The target is a DUF4180 domain-containing protein from Shinella kummerowiae, possibly a single domain of it.

Target sequence: MDWIDMGGTKVLLLPVKGPQITTEADGNDVIGEAFSVEAELIAIPVERLGSSFLRLETRLAGTIFQKFVNYHLRCAIIGDIAPLLEGSKALRDFVRETNKGRSIWFVDDLDGLRAKLAREKA

Starting minibinder: SGPIVPKAELAALVKEVRRRFRETKGRDPKLARVQLHRIAFIVENRALITEEDREELIDILSQALDALGEGDNEAVAELIERLVEVAER

This is the structural model for those sequences.
Amino acid sequence: MDWIDMGGTKVLLLPVKGPQITTEADGNDVIGEAFSVEAELIAIPVERLGSSFLRLETRLAGTIFQKFVNYHLRCAIIGDIAPLLEGSKALRDFVRETNKGRSIWFVDDLDGLRAKLAREKA
Amino acid sequence: SGPIVPKAELAALVKEVRRRFRETKGRDPKLARVQLHRIAFIVENRALITEEDREELIDILSQALDALGEGDNEAVAELIERLVEVAER
């Protein structure tokens, strides 16, 4: 069970290799893992997302992100989502607006996550 | 779904929350919030308990999280004691 400290924030970093998150039950499993290490934030590599996760019509991302928020867990999606954004204005708008908040972030890499967390504390 | 948590295991988890809250003397509200949300998640999704106990535990947890947000450590401690009592009965 691997967590890392990012400037005082305890982050559960999911491995790049592992089961894809394709159902609400998969989201519950991630929440359980975060709590087992007492993490404040879950970093999910884009490779762990199923092909339907960011298709907004499935409501999968919205459902799972809301569960994270309900249990006071933050989330960062780590990696290049440009290919997914290219085909959907709705997704581009969603990512832009979601990134303005504090609960769910889309960042390119862990250095980007570290930088966003550091900016909050400054 | 996920793994089922027997009532005895839930009780042990709540007692650990109590132990850590006493040890920190309420000076780590961030830790306490994480721990109480963990208990809420387990009660709602994994605990093998009666629905009566589930409803009562969720009500107590809601009050404990509110009290924690208000900085009322005495109330938090009392509500954690009530969590232990329900989990053990």

The site is a largely helical patch where the target's I31, G32, F35 and Y71 lie near H72 and the acidic E38 and E40. The binder meets it mainly with its second helix. Every structure and binding outcome here is a computed prediction, not a measurement. Each round mutates the template, the best design so far, and is compared with it.

## Round 1

What does R to Y at binder position 38 do? It comes out far behind in the prediction. The arginine rests against the target's F35; with tyrosine, the binder cannot be placed reliably. A rigid ring may fit poorly where a flexible, charged chain lay.

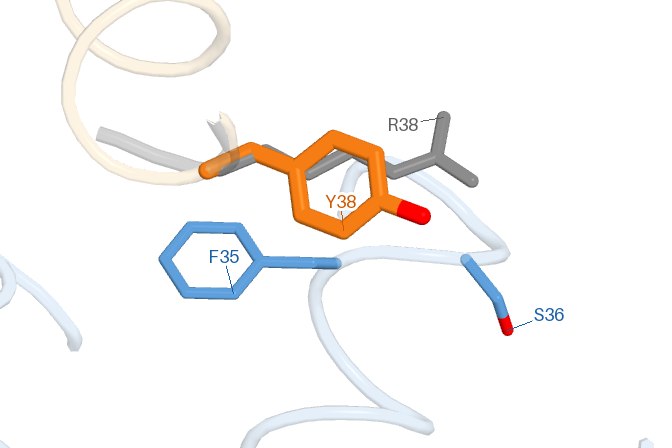
R to Y at position 38 near the target's F35 and S36, with the old side chain gray, the new one orange and target residues blue. Here and below, any dashes link polar atoms that lie close in one sampled model; only those that persist from model to model count as bonds in the text.

## Round 2

How does F to L at position 41 fare? The prediction puts it far behind. The binder's F41 spans the target's N28, I31, G32, F35 and Y71, and the variant's position is uncertain. Leucine is also hydrophobic, but probably cannot cover this patch as a flat ring does.

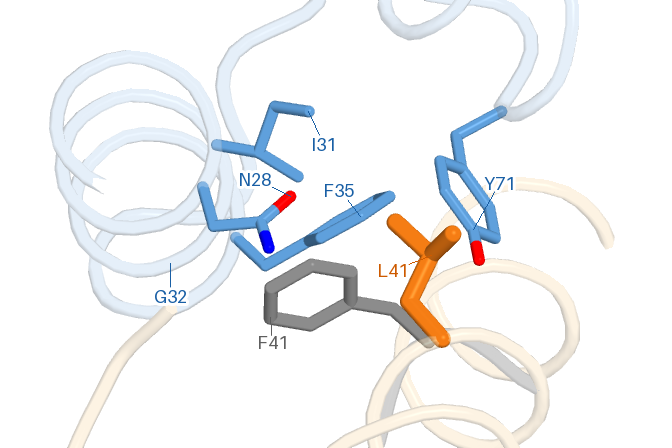
F to L at position 41, overlaid on the template's pose, with the target's I31, F35 and Y71.

## Round 3

And R to M at position 38? This comes out far behind, with no dependable predicted arrangement. Methionine could offer the target's F35 a flexible chain much as arginine does, so the missing charged tip may matter.

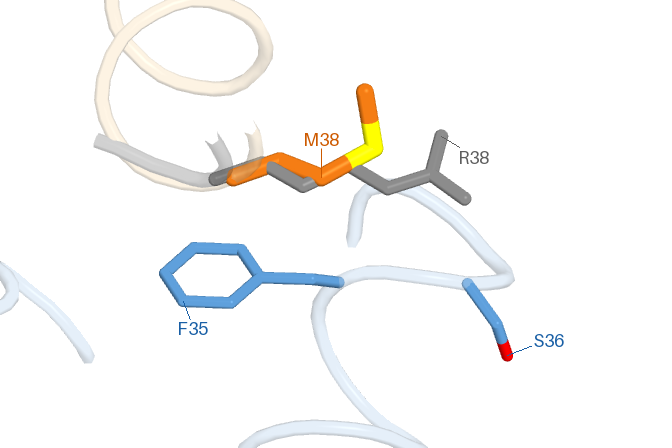
R to M at position 38 beside the target's F35 and S36.

## Round 4

What follows from H to I at position 37 with E to M at position 44? The pair lands far behind in the prediction, without a settled placement. The binder's H37 lies against the target's F35, Y71 and H72, while E44 hydrogen-bonds to Y71. Losing the ring, the bond or both could be responsible.

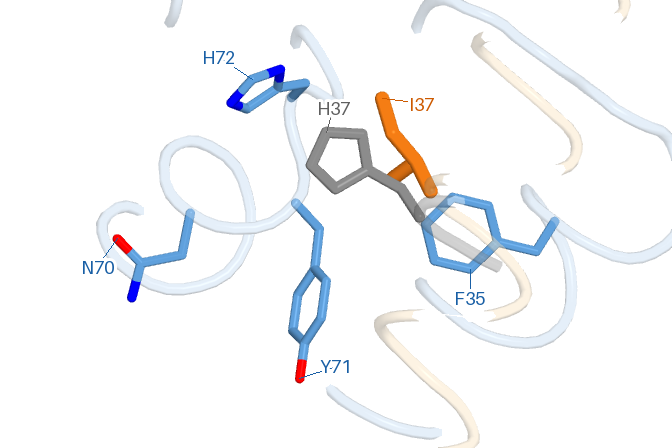
H to I at position 37 among the target's F35, Y71 and H72.

## Round 5

What about N to W at position 45? It is predicted far behind, and its docking is uncertain. The small asparagine hydrogen-bonds to the target's Y71, a geometry that bulky tryptophan probably cannot reproduce.

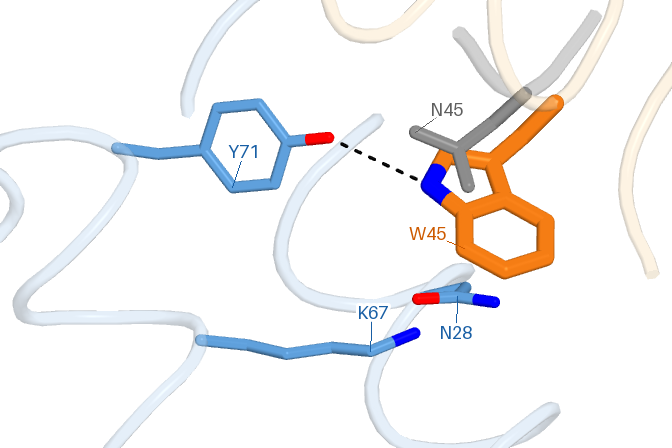
N to W at position 45 near the target's K67 and Y71.

## Round 6

Where does R to S at position 20 land? It comes out behind in the prediction. From the binder's first helix, arginine forms a salt bridge with the target's E38. Short, neutral serine makes no lasting contact, which likely explains the loss.

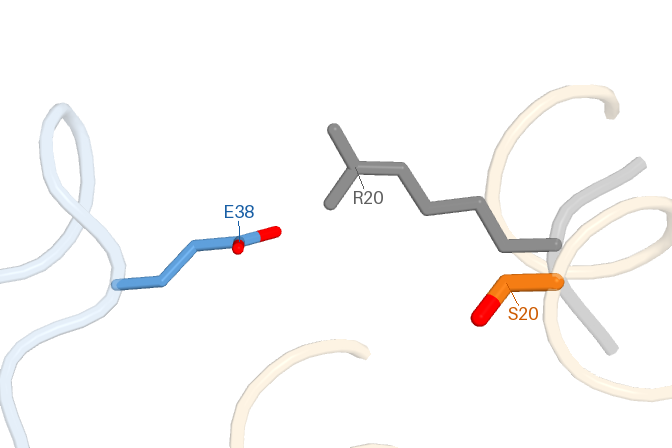
R to S at position 20 with the target's E38.

## Round 7

What happens with F to A at position 41? The variant falls far behind, and the prediction finds no trustworthy fit. A methyl group presumably leaves bare the target surface around I31, G32 and F35 that the ring covered.

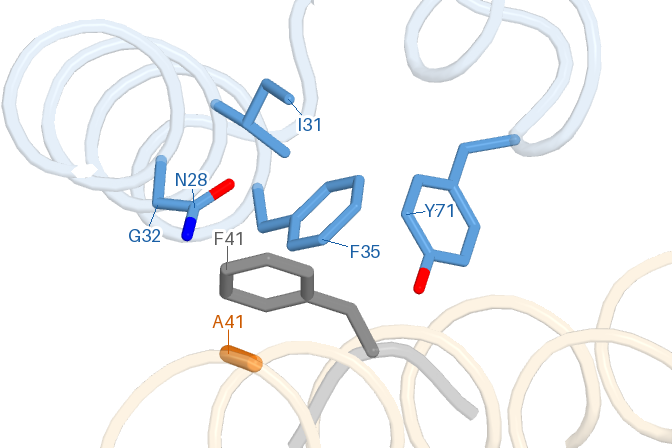
F to A at position 41 facing the target's I31, G32, F35 and Y71.

## Round 8

How do R to N at position 33 and F to W at position 41 fare together? They come out far behind in the prediction, with the binder's placement unresolved. Asparagine may not reach the target's H72 as arginine does, and tryptophan may crowd the patch phenylalanine occupies. Neither effect is isolated.

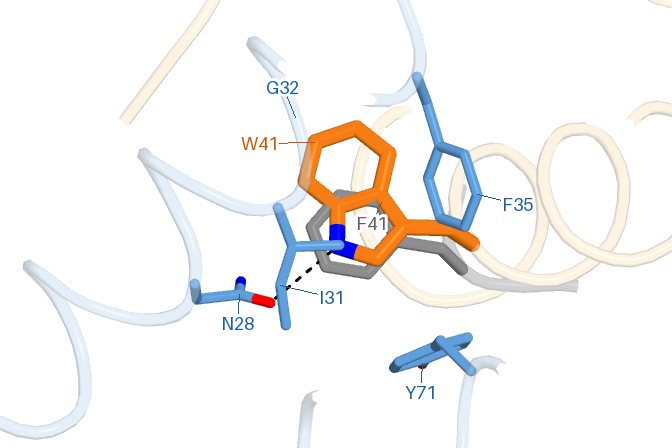
F to W at position 41 with the target's I31, F35 and Y71.

## Round 9

What does Q to L at position 35 do? It comes out ahead in the prediction and becomes the template. Both side chains only graze the target's E38, so contacts do not explain the gain. Leucine favors helices and might steady the binder's second one.

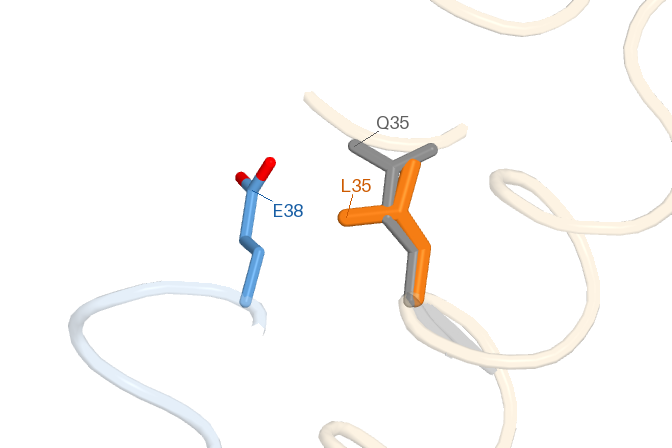
Q to L at position 35 beside the target's E38.

## Round 10

What of R to S at position 20 with N to A at position 45? The prediction leaves them far behind, with no clear docking. The mutations remove the salt bridge to the target's E38 and asparagine's hydrogen bonds, which in this template reach K67 and Y71. Serine alone cost less on the earlier template, suggesting that alanine adds to the loss.

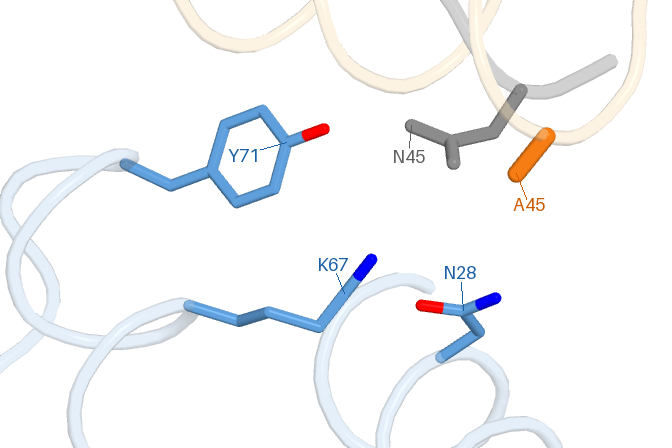
N to A at position 45 near the target's K67 and Y71.

## Round 11

How does E to Y at position 44 turn out? Far behind, according to the prediction. Glutamate both lies against the target's Y71 and hydrogen-bonds to it, whereas the variant has no reliable placement. A carboxylate may suit that hydroxyl better than another ring does.

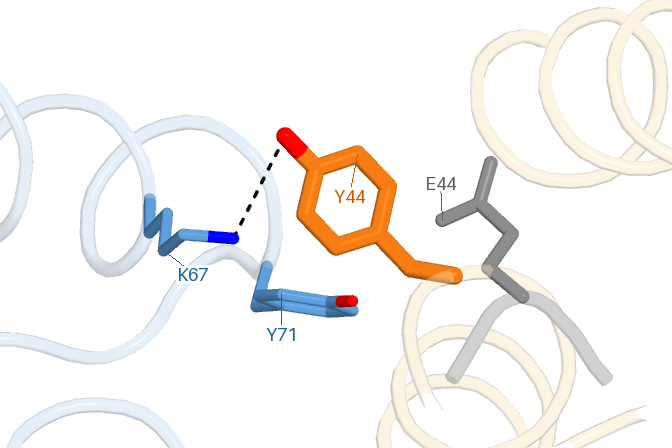
E to Y at position 44 with the target's K67 and Y71.

## Round 12

And E to W at position 44? This too comes out far behind in the prediction, its position uncertain. Tryptophan adds bulk and lacks the oxygens with which glutamate can accept a hydrogen bond from the target's Y71.

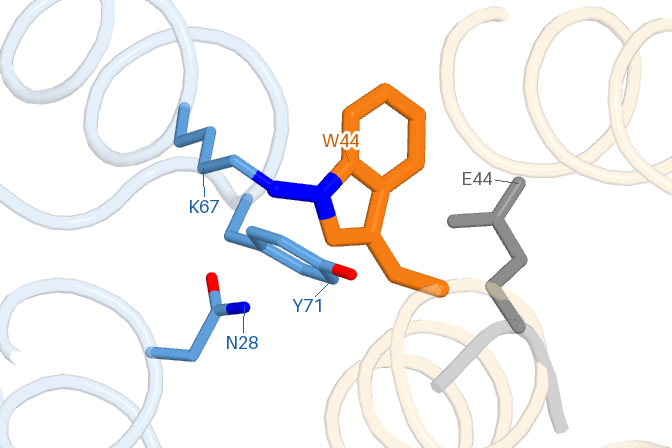
E to W at position 44 near the target's N28, K67 and Y71.

## Round 13

What happens with R to K at position 38? It comes out far ahead in the prediction and is carried forward. Lysine keeps arginine's contact with the target's F35 and adds a hydrogen bond to that residue's backbone. Its compact charged tip seems to reach the backbone oxygen more readily, and neither tyrosine nor methionine offers such a group.

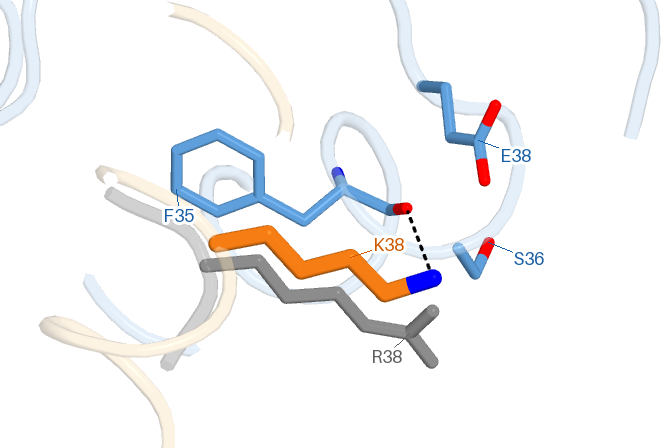
R to K at position 38 with the target's F35, S36 and E38.

## Round 14

What comes of F to Y at position 41 with N to Q at position 45? Together they finish far behind in the prediction. Tyrosine retains the contacts with the target's I31, G32, F35 and Y71 and hydrogen-bonds to the N28 backbone, while glutamine still bonds to Y71. These contacts do not explain the loss, and neither mutation can be singled out.

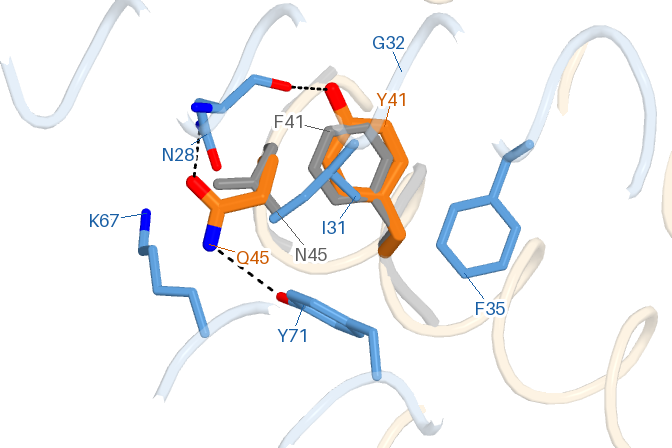
F to Y at position 41 and N to Q at position 45 around the target's N28, F35 and Y71.

## Round 15

Where does L to I at position 35 land? The prediction places it far behind. Leucine now rests against the target's E38, and so does isoleucine, so contacts give no explanation. Branching near the backbone may suit the helix less well.

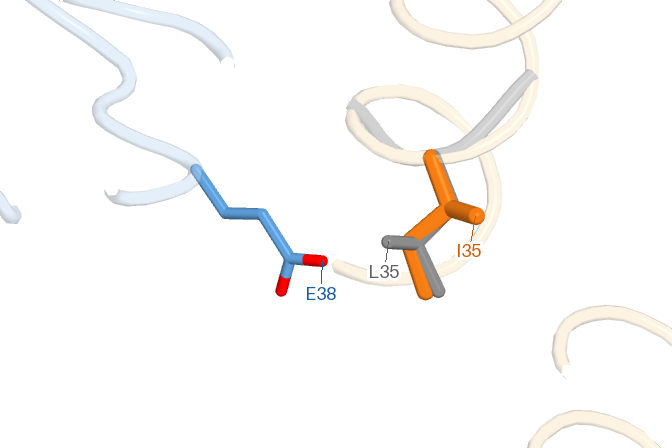
L to I at position 35 beside the target's E38.

## Round 16

What about R to E at position 33 with F to Y at position 41? They come out far behind, with no settled predicted fit. The first reverses a charge beside the target's H72, and the second brings a hydroxyl to a largely nonpolar patch. Both variants with this tyrosine trail, but each carries another mutation.

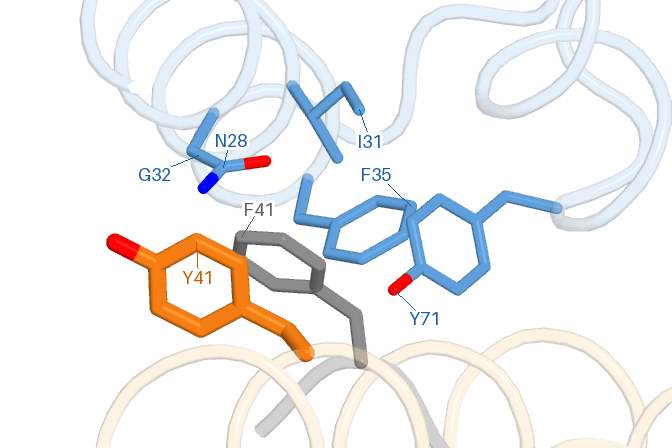
F to Y at position 41 among the target's N28, I31, F35 and Y71.

## Round 17

How do S to R at position 1 and K to F at position 38 fare? The pair is predicted far behind and cannot be docked with confidence. The terminal serine only brushes the target's D29, whereas lysine bonds to the F35 backbone. Phenylalanine's side chain cannot make that bond, making it the likelier cause.

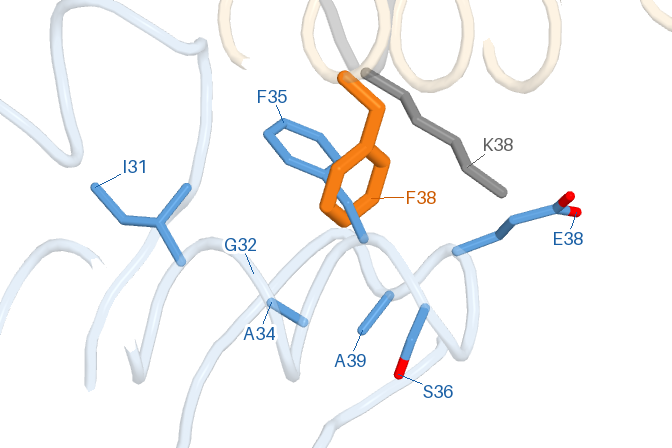
K to F at position 38, overlaid on the template's pose, near the target's F35, S36 and E38.

## Round 18

What does S to R at position 1 do alone? It comes out about level in the prediction, and the template stays. Arginine trades serine's faint touch on the target's D29 for contact with A25, without evident benefit. This points to phenylalanine as the cause of the previous loss.

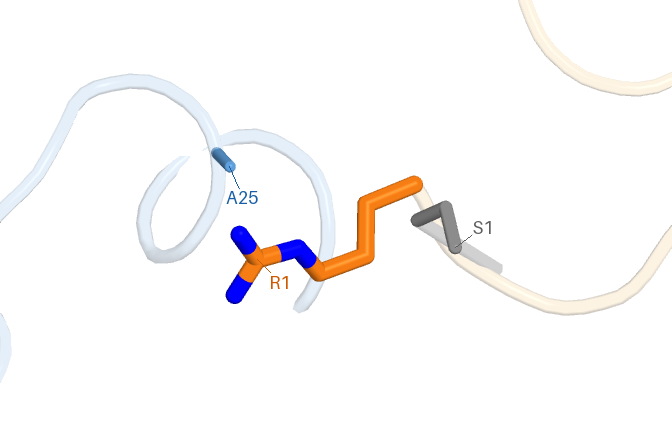
S to R at position 1 with the target's A25.

## Round 19

What follows from T to M at position 24 with A to L at position 40? The pair comes out ahead in the prediction and is kept. Position 24, in the first helix, has no persistent target contact before or after. At position 40, leucine settles against the target's Y71, which alanine hardly reached. That added nonpolar contact is a plausible reason, but neither mutation is tested alone.

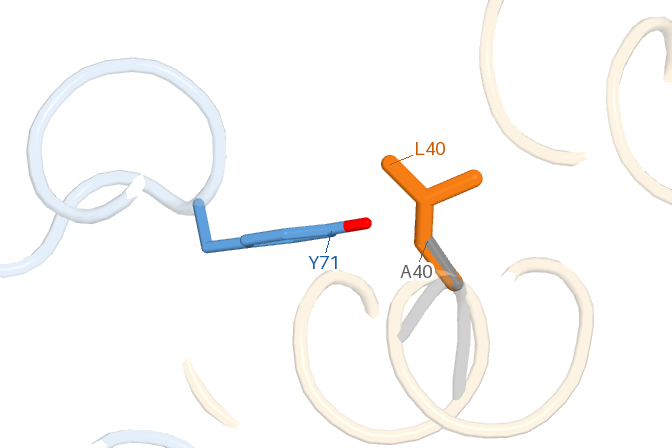
A to L at position 40 beside the target's Y71.

## The resulting design

The best design carries Q to L at position 35, R to K at position 38, T to M at position 24 and A to L at position 40. It comes out far ahead of the start, with a confidently predicted interface.

Final sequence: SGPIVPKAELAALVKEVRRRFREMKGRDPKLARVLLHKILFIVENRALITEEDREELIDILSQALDALGEGDNEAVAELIERLVEVAER

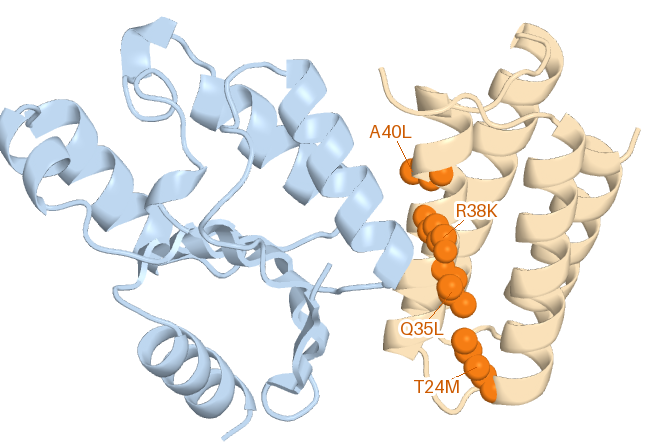
The final complex, with the target pale blue, the binder pale orange and side chains that differ from the start as orange spheres.

What does this target want from a binder? The predictions favor a helix with F41 covering the target's I31, G32, F35 and Y71. The binder's H37 and L40 also lie against Y71, while E44 and N45 supply polar groups that hydrogen-bond to it. At position 38 they favor lysine, which bonds to the target's F35 backbone and, in the final model, joins the binder's R20 in forming salt bridges with E38. Leucine is preferred at position 35. The binder's V34 against F35, R33 against H72 and K30 paired with E40 complete the interface, though none is varied alone.

The predictions argue against smaller side chains at position 41, uncharged ones at 38, aromatic rings at 44, tryptophan at 45, isoleucine at 35 and serine at 20. Larger rings at position 41 also look unfavorable, though they appear only alongside other mutations.